Interviewer: This site on a restriction endonuclease sets small hydrophobic side chains and a tryptophan among charged groups, so a binder must cover a greasy patch while accommodating its polar rim.

The target is: MRQFSTDHLTETQFEKYCVDLLKAMGFVNVRWRKGTGLSSSPSDQGRDIECEFVRTEIDNAVYVERWFVECKHYKQGVPPTKIAGALAWAEAESPDVLLLVASNFFSNPAKEHLEKYKANNRPRFRIKTWELPDLEAASKGKPLLLSNMVWRKSSTS

The starting 65-residue minibinder is: VSASELSDEYLERIRRLAAAAKRARREGRSDLAEFIYKVLQNFLDSVKDEAEKEAIREIIREYLQ

The predicted pose of the binder on its target:
Amino acid sequence: MRQFSTDHLTETQFEKYCVDLLKAMGFVNVRWRKGTGLSSSPSDQGRDIECEFVRTEIDNAVYVERWFVECKHYKQGVPPTKIAGALAWAEAESPDVLLLVASNFFSNPAKEHLEKYKANNRPRFRIKTWELPDLEAASKGKPLLLSNMVWRKSSTS
Amino acid sequence: VSASELSDEYLERIRRLAAAAKRARREGRSDLAEFIYKVLQNFLDSVKDEAEKEAIREIIREYLQ
């Protein structure tokens, strides 16, 4: 009986876990911004990870989706201010999908902000959100590098 | 420090952000333009290096006046 949690990871470890998870899910060309050595510049550009997903259309045409992924390692709800940059950079650089990942959950104001954003701005990219249950479901059965750190035994014994 | 001494990729991404705000305004999407502008200003406020700040200010001035 194991329980899934990322609360004991550092922010960097959580991002690395997301990188490994995306690779295990079949994403390709997964590029992690912190792996570039940009340590002193405010070059954080509203996404932590860029990756691609190959899709086959009904007519067998092959398309490459470009994804931007922003990871927020928070014990509490992620506020709207923490996702504003990711939205703006997606408008500027036109991915097909913006994936916002909260290690636990997005706050109600953030969820409301996203709904209003979609309604008012009609972005040309799809916005997807993952929260703890999504991370747990996607992680099941995958031998990820950090699996022993995120799948913990219950303390009942 | 001139803009040409910063990473070309970095400055080009800043230019794309400014261009997105200008494009939104040109298309009559003023609420989106102001949202992007606010993000750009907050980013500028977070920059520590004064030469880098001035390079970004020049981009903002060029695109958004």

How do they meet?

Designer: All structures and binding changes here are computed, not measured in a lab. The binder's first helix lays Leu17 against target Ala88, Trp89 and Ala92, while its Arg13 and Arg16 pair with target Glu93. Its second helix contributes Leu32, Phe35 and Val39. Each trial mutates the parent, meaning the best binder so far.

Interviewer: How would Phe35 to Met and Ser46 to Glu change engagement with the target?

Designer: They strengthen predicted engagement, and this becomes the parent. Met35 keeps the ring's contacts with target Ala84, Leu87, Ala88 and Tyr117, and binder Ile36 now meets Ala88 too. A flexible side chain may fit better, though Glu46, despite lacking a steady contact, could also contribute.

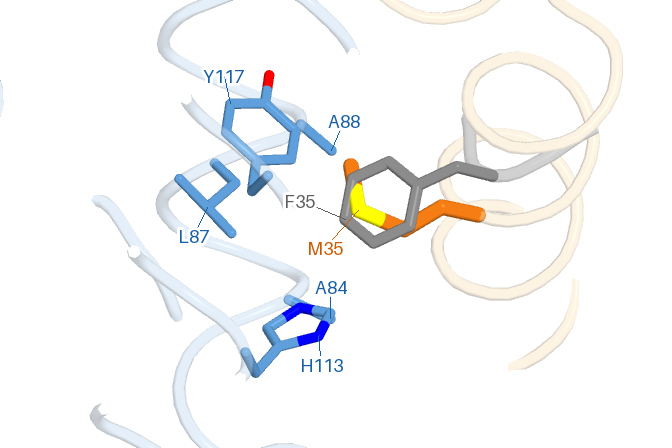
Phe35 to Met, old side chain gray and new orange, with target Ala84, Leu87, Ala88 and Tyr117 in blue. Here and below, any dashes link polar atoms that lie close in one sampled model; only those that persist from model to model count as bonds in the text.

Interviewer: Are Arg13 to Tyr and Glu46 to Gln worth making?

Designer: Probably not; binding is predicted to fall sharply, with no reliable pose. Arg13 forms salt bridges with target Glu50 and Glu93, which neutral tyrosine cannot replace. That is a plausible cause, although position 46 loses its charge too.

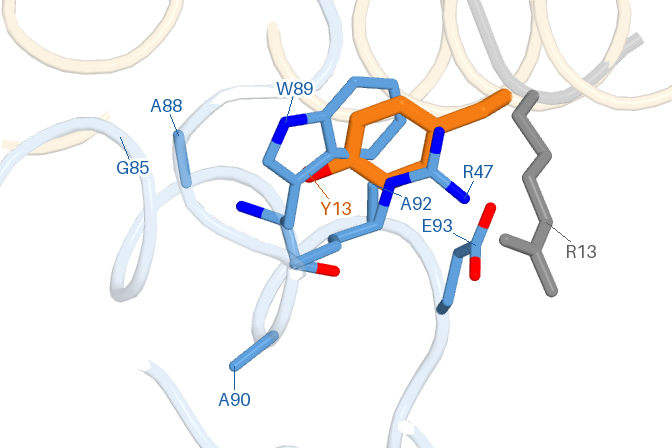
Arg13 to Tyr, overlaid on the parent's pose, near target Arg47, Trp89 and Glu93.

Interviewer: Is Arg23 to Glu with Glu46 to His an improvement?

Designer: No, it's a large predicted step backward, and the binder's placement becomes uncertain. Arg23 only grazes target Glu91, but an acid there might repel it. Glu46 has no steady contact to explain the loss.

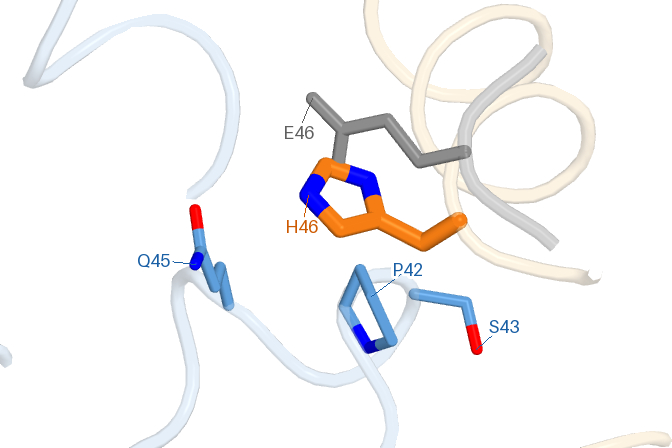
Glu46 to His, overlaid on the parent's pose, near target Pro42, Ser43 and Gln45.

Interviewer: What do Tyr10 to His and Ile36 to Ala do to engagement?

Designer: They weaken it greatly in the prediction, leaving no dependable pose. Tyr10 has no consistent partner, whereas Ile36 rests on target Ala88. Alanine may be too short to fill that space.

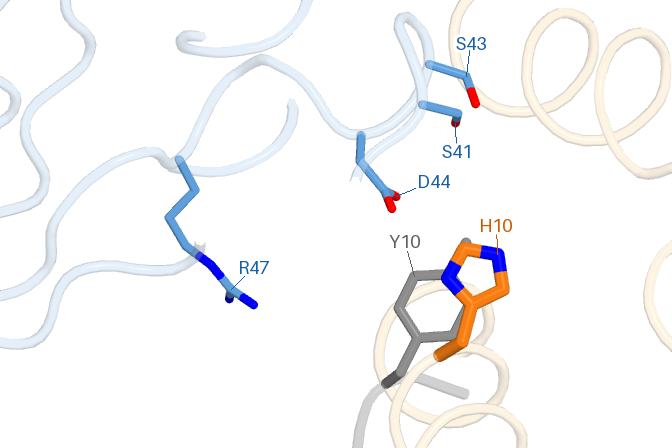
Tyr10 to His, with target Ser41, Ser43, Asp44 and Arg47.

Interviewer: Val39 to Thr and Phe43 to Leu, both on the second helix: worth it?

Designer: Probably, yes. A gain in binding is predicted, and both carry forward. Thr39 keeps only target Ala88, where valine also reaches Ala84 and Gly85. Leu43 settles against target Asp44 and Gln45, on a loop that phenylalanine merely brushes. That closer fit may explain the gain, but neither mutation is tested alone.

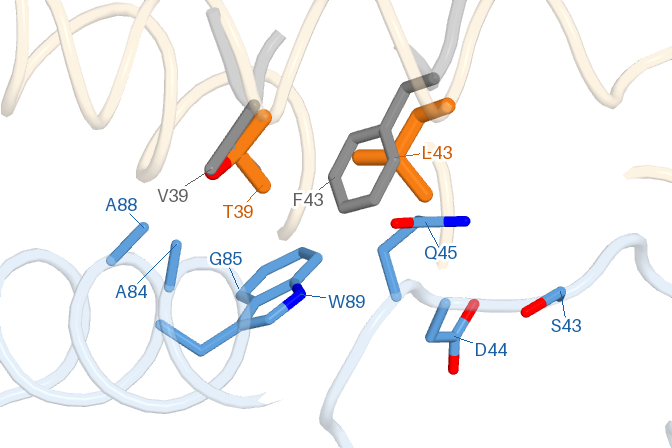
Val39 to Thr and Phe43 to Leu, with target Asp44, Gln45, Ala84, Gly85 and Ala88.

Interviewer: Do Glu5 to Asp, Leu6 to Ile, Tyr10 to Ala and Arg16 to Phe improve on that parent?

Designer: No, predicted binding is worse, and the pose changes. In the parent, Leu6 and Tyr10 lean on target Pro42, and Arg16 pairs with target Glu93. Phe16 instead lies against target Val54, Arg55 and Thr56. Trading a charge for a ring may favor that other surface.

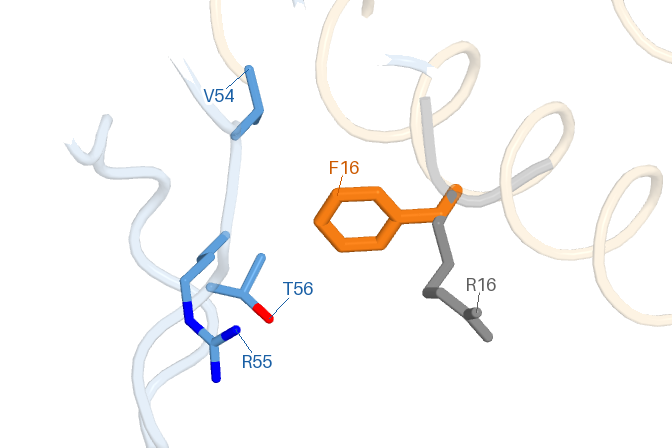
Arg16 to Phe, with the parent overlaid on the new pose, near target Val54, Arg55 and Thr56.

Interviewer: How would Arg13 to Asn, Leu17 to Val, Leu32 to Asn and Ile36 to Thr affect engagement?

Designer: Modelled engagement weakens severely, with no clear placement. Asparagine cannot reproduce Arg13's salt bridges, and the other three parent residues cover target Ala88, Trp89, Glu91 and Ala92. Shorter or more polar replacements probably cover that helix poorly.

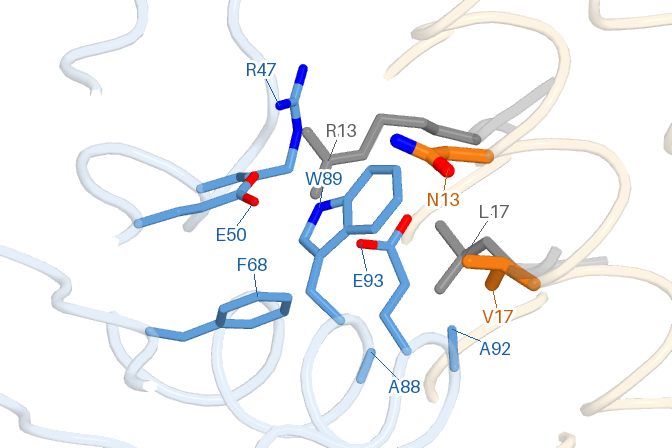
Arg13 to Asn and Leu17 to Val, overlaid on the parent's pose, near target Glu50, Ala88, Trp89 and Glu93.

Interviewer: Would Ser2 to Thr, Asn42 to Asp, Leu43 to Asn and Glu46 to Ala be worthwhile?

Designer: Probably not; a steep fall in binding is expected. Binder positions 42, 43 and 46 all lose contact with target Gln45, including Glu46's hydrogen bond. Position 2 has no steady partner either way, so a loosened hold on that loop is the likelier cause.

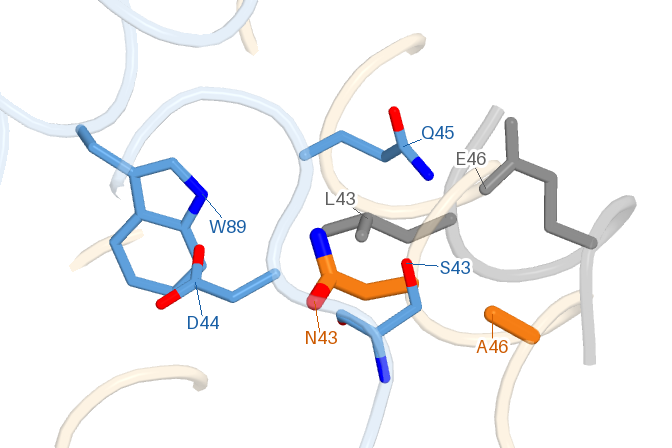
Leu43 to Asn and Glu46 to Ala, with target Ser43, Asp44, Gln45 and Trp89.

Interviewer: Is the variant with Arg29 to Phe, Asn42 to Asp, Glu46 to Gln and Val47 to Ile an improvement?

Designer: No, it's computed to be far worse, and its pose is unresolved. The parent's Asn42 and Glu46 meet target Gln45, its Val47 meets target Pro42, and its Arg29 skims target Glu91 and Asn121. Phenylalanine may suit those polar neighbors badly, but the contacts single out no cause.

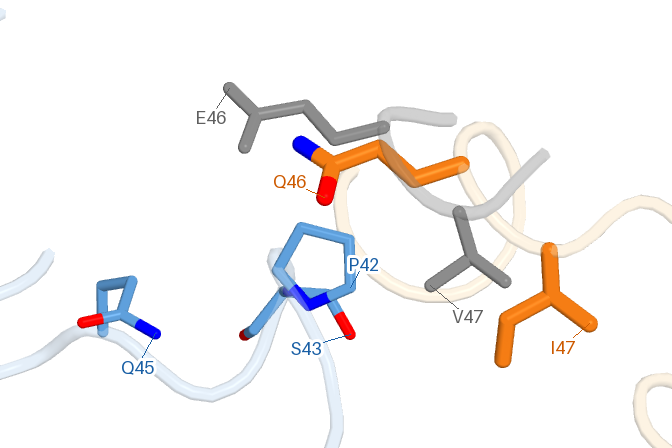
Glu46 to Gln and Val47 to Ile, with target Pro42, Ser43 and Gln45.

Interviewer: How does engagement respond to Tyr10 to His, Arg16 to His, Ala20 to His and Met35 to Asp?

Designer: It's predicted to weaken drastically, without a trustworthy pose. Aspartate would push a charge into Met35's hydrophobic seat by target Leu87 and Tyr117. His16 probably forfeits the salt bridge to target Glu93, and His20 may crowd target Ala92.

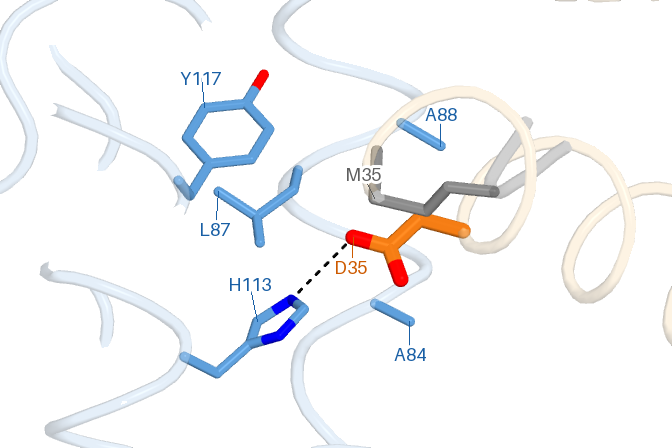
Met35 to Asp, with target Ala84, Leu87, Ala88 and Tyr117.

Interviewer: Glu9 to Arg, Arg13 to Phe, Leu17 to Val and Arg23 to Tyr: worth it?

Designer: Probably not; predicted binding drops heavily, and no convincing arrangement emerges. Glu9 and Arg23 make little contact, but Arg13 and Leu17 both press on target Trp89. Phenylalanine offers bulk without charge and valine has less reach, which may undo that cluster.

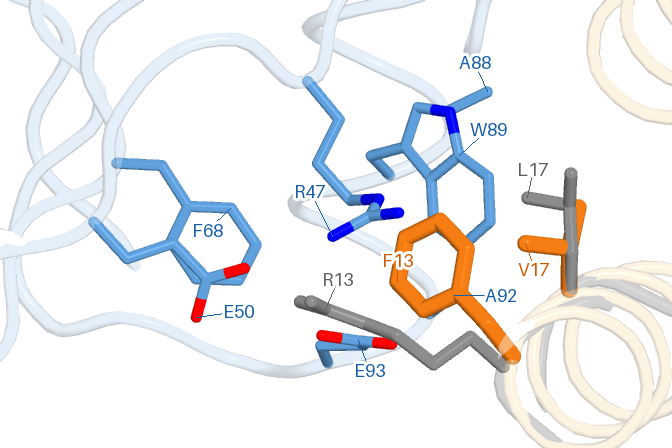
Arg13 to Phe and Leu17 to Val, overlaid on the parent's pose, near target Glu50, Trp89, Ala92 and Glu93.

Interviewer: Do Glu5 to Tyr, Leu6 to Met, Glu9 to Tyr and Arg13 to Leu improve on the parent?

Designer: No, they're a major predicted setback, with the pose in doubt. Of the first three, only Leu6 makes firm contact, with target Pro42. Leu13 could not pair with target Glu50 or Glu93, suggesting that hydrophobic surface is no substitute for that charge.

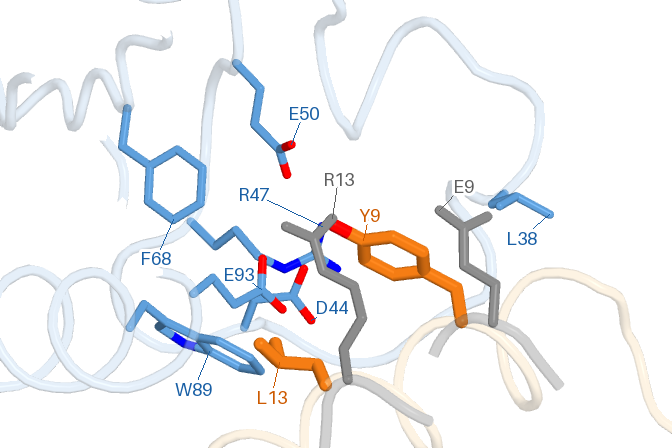
Arg13 to Leu and Glu9 to Tyr, overlaid on the parent's pose, near target Arg47, Glu50, Trp89 and Glu93.

Interviewer: How would Leu43 to Ser and Glu46 to Leu change engagement?

Designer: They greatly weaken computed engagement. Ser43 gives up leucine's packing against target Asp44 and Gln45. Leu46 reaches target Pro42, but its side chain cannot hydrogen-bond to Gln45. The new contact apparently fails to repay those losses.

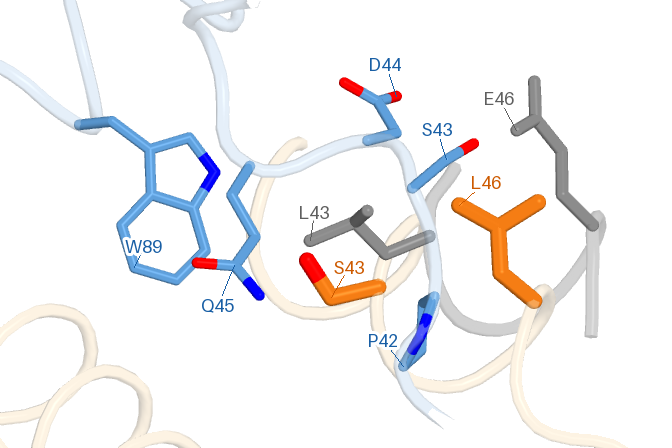
Leu43 to Ser and Glu46 to Leu, with target Pro42, Asp44, Gln45 and Trp89.

Interviewer: Are Glu5 to His, Arg13 to Phe, Asn42 to Leu and Glu46 to Tyr worth making?

Designer: Probably not; much weaker binding is predicted, and the binder cannot be placed reliably. The mutations remove Arg13's salt bridges and replace two polar partners of target Gln45, plausibly disturbing both regions at once.

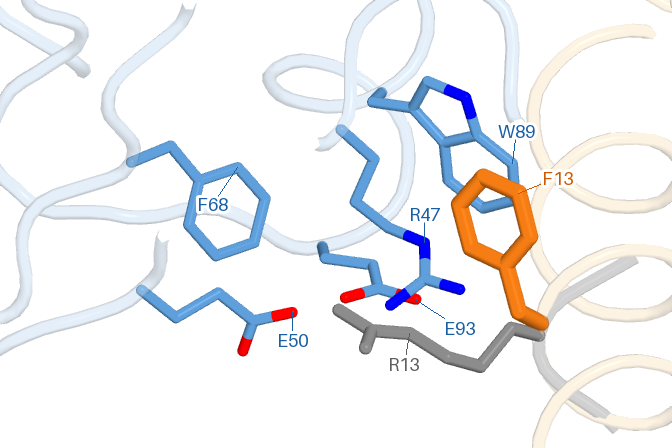
Arg13 to Phe, overlaid on the parent's pose, near target Arg47, Glu50, Trp89 and Glu93.

Interviewer: Is the variant with Leu6 to Lys, Arg29 to Lys, Asp31 to Gln and Asn42 to Asp an improvement?

Designer: Yes, a predicted improvement, and it becomes the parent. Lys29, in a binder loop, hydrogen-bonds to the backbone of target Asn121, a residue the parent's arginine only grazes. Binder Arg23 gains a hydrogen bond to target Glu91's backbone, while binder Ala20 and Leu32 add contacts with target Glu91 and Tyr117, respectively. These gains may outweigh Lys6 leaving target Pro42 and Asp42 leaving target Gln45. Position 31 has no steady contact before or after.

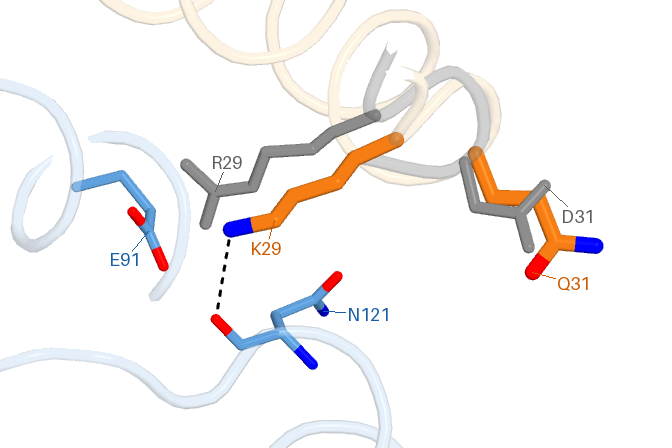
Arg29 to Lys and Asp31 to Gln, with target Glu91 and Asn121.

Interviewer: What do Val1 to Gln, Ser4 to Gln, Ser30 to Leu and Ala55 to Gly do to engagement?

Designer: They leave predicted engagement about unchanged, so the parent stays. None of these positions holds a steady target contact in either version. Contacts appear elsewhere, including binder Ile14 against target Trp89, without evident benefit.

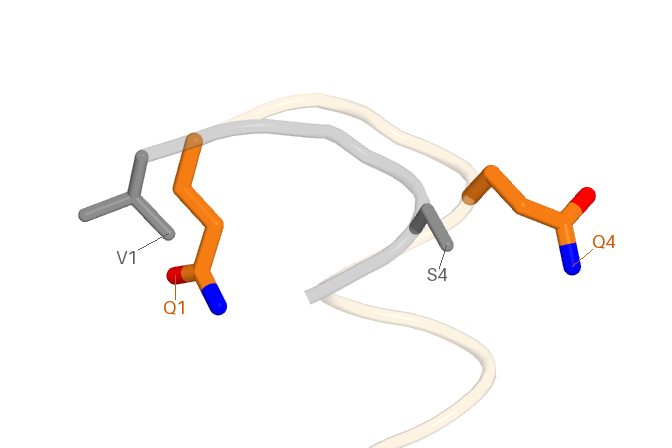
Val1 to Gln and Ser4 to Gln, with no target residue close enough to draw.

Interviewer: Which design comes out best overall?

Designer: The one carrying Lys6, Lys29, Gln31, Met35, Thr39, Asp42, Leu43 and Glu46, which is predicted to bind far better than the start, with a confidently modelled interface.

Its sequence is: VSASEKSDEYLERIRRLAAAAKRARREGKSQLAEMIYKTLQDLLDEVKDEAEKEAIREIIREYLQ

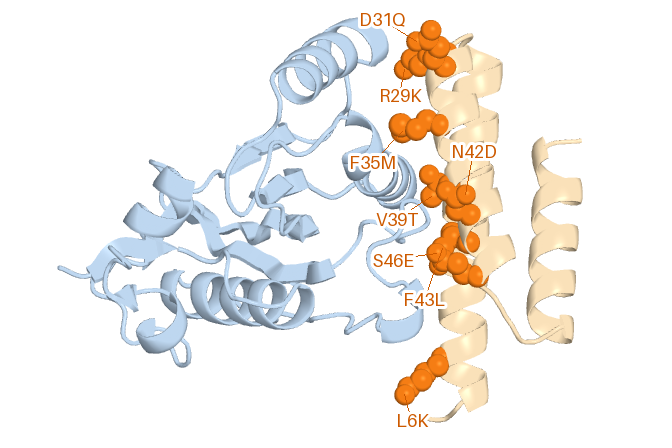
The final complex, target pale blue and binder pale orange, with side chains that differ from the start as orange spheres.

Interviewer: What does this target want from a binder?

Designer: The predictions favor hydrophobic cover for the target surface around Ala88, Trp89, Ala92 and Tyr117, supplied by binder Leu17, Leu32, Met35 and Ile36, with compact Ala20 and Thr39 alongside. At the rim, they favor positive binder Arg13 and Arg16 facing target Glu93, and hydrogen-bond donors Arg23 and Lys29 reaching the target backbone. Toward target Gln45, they favor an acceptor, binder Glu46. Binder Leu43 also accompanies a gain, though its packing there does not persist in the final interface.

Because mutations come in groups, these preferences are inferences. The predictions argue against replacing binder Arg13 or Glu46, shortening Leu17 or Ile36, making position 43 small and polar, or putting an acid at position 23 or 35.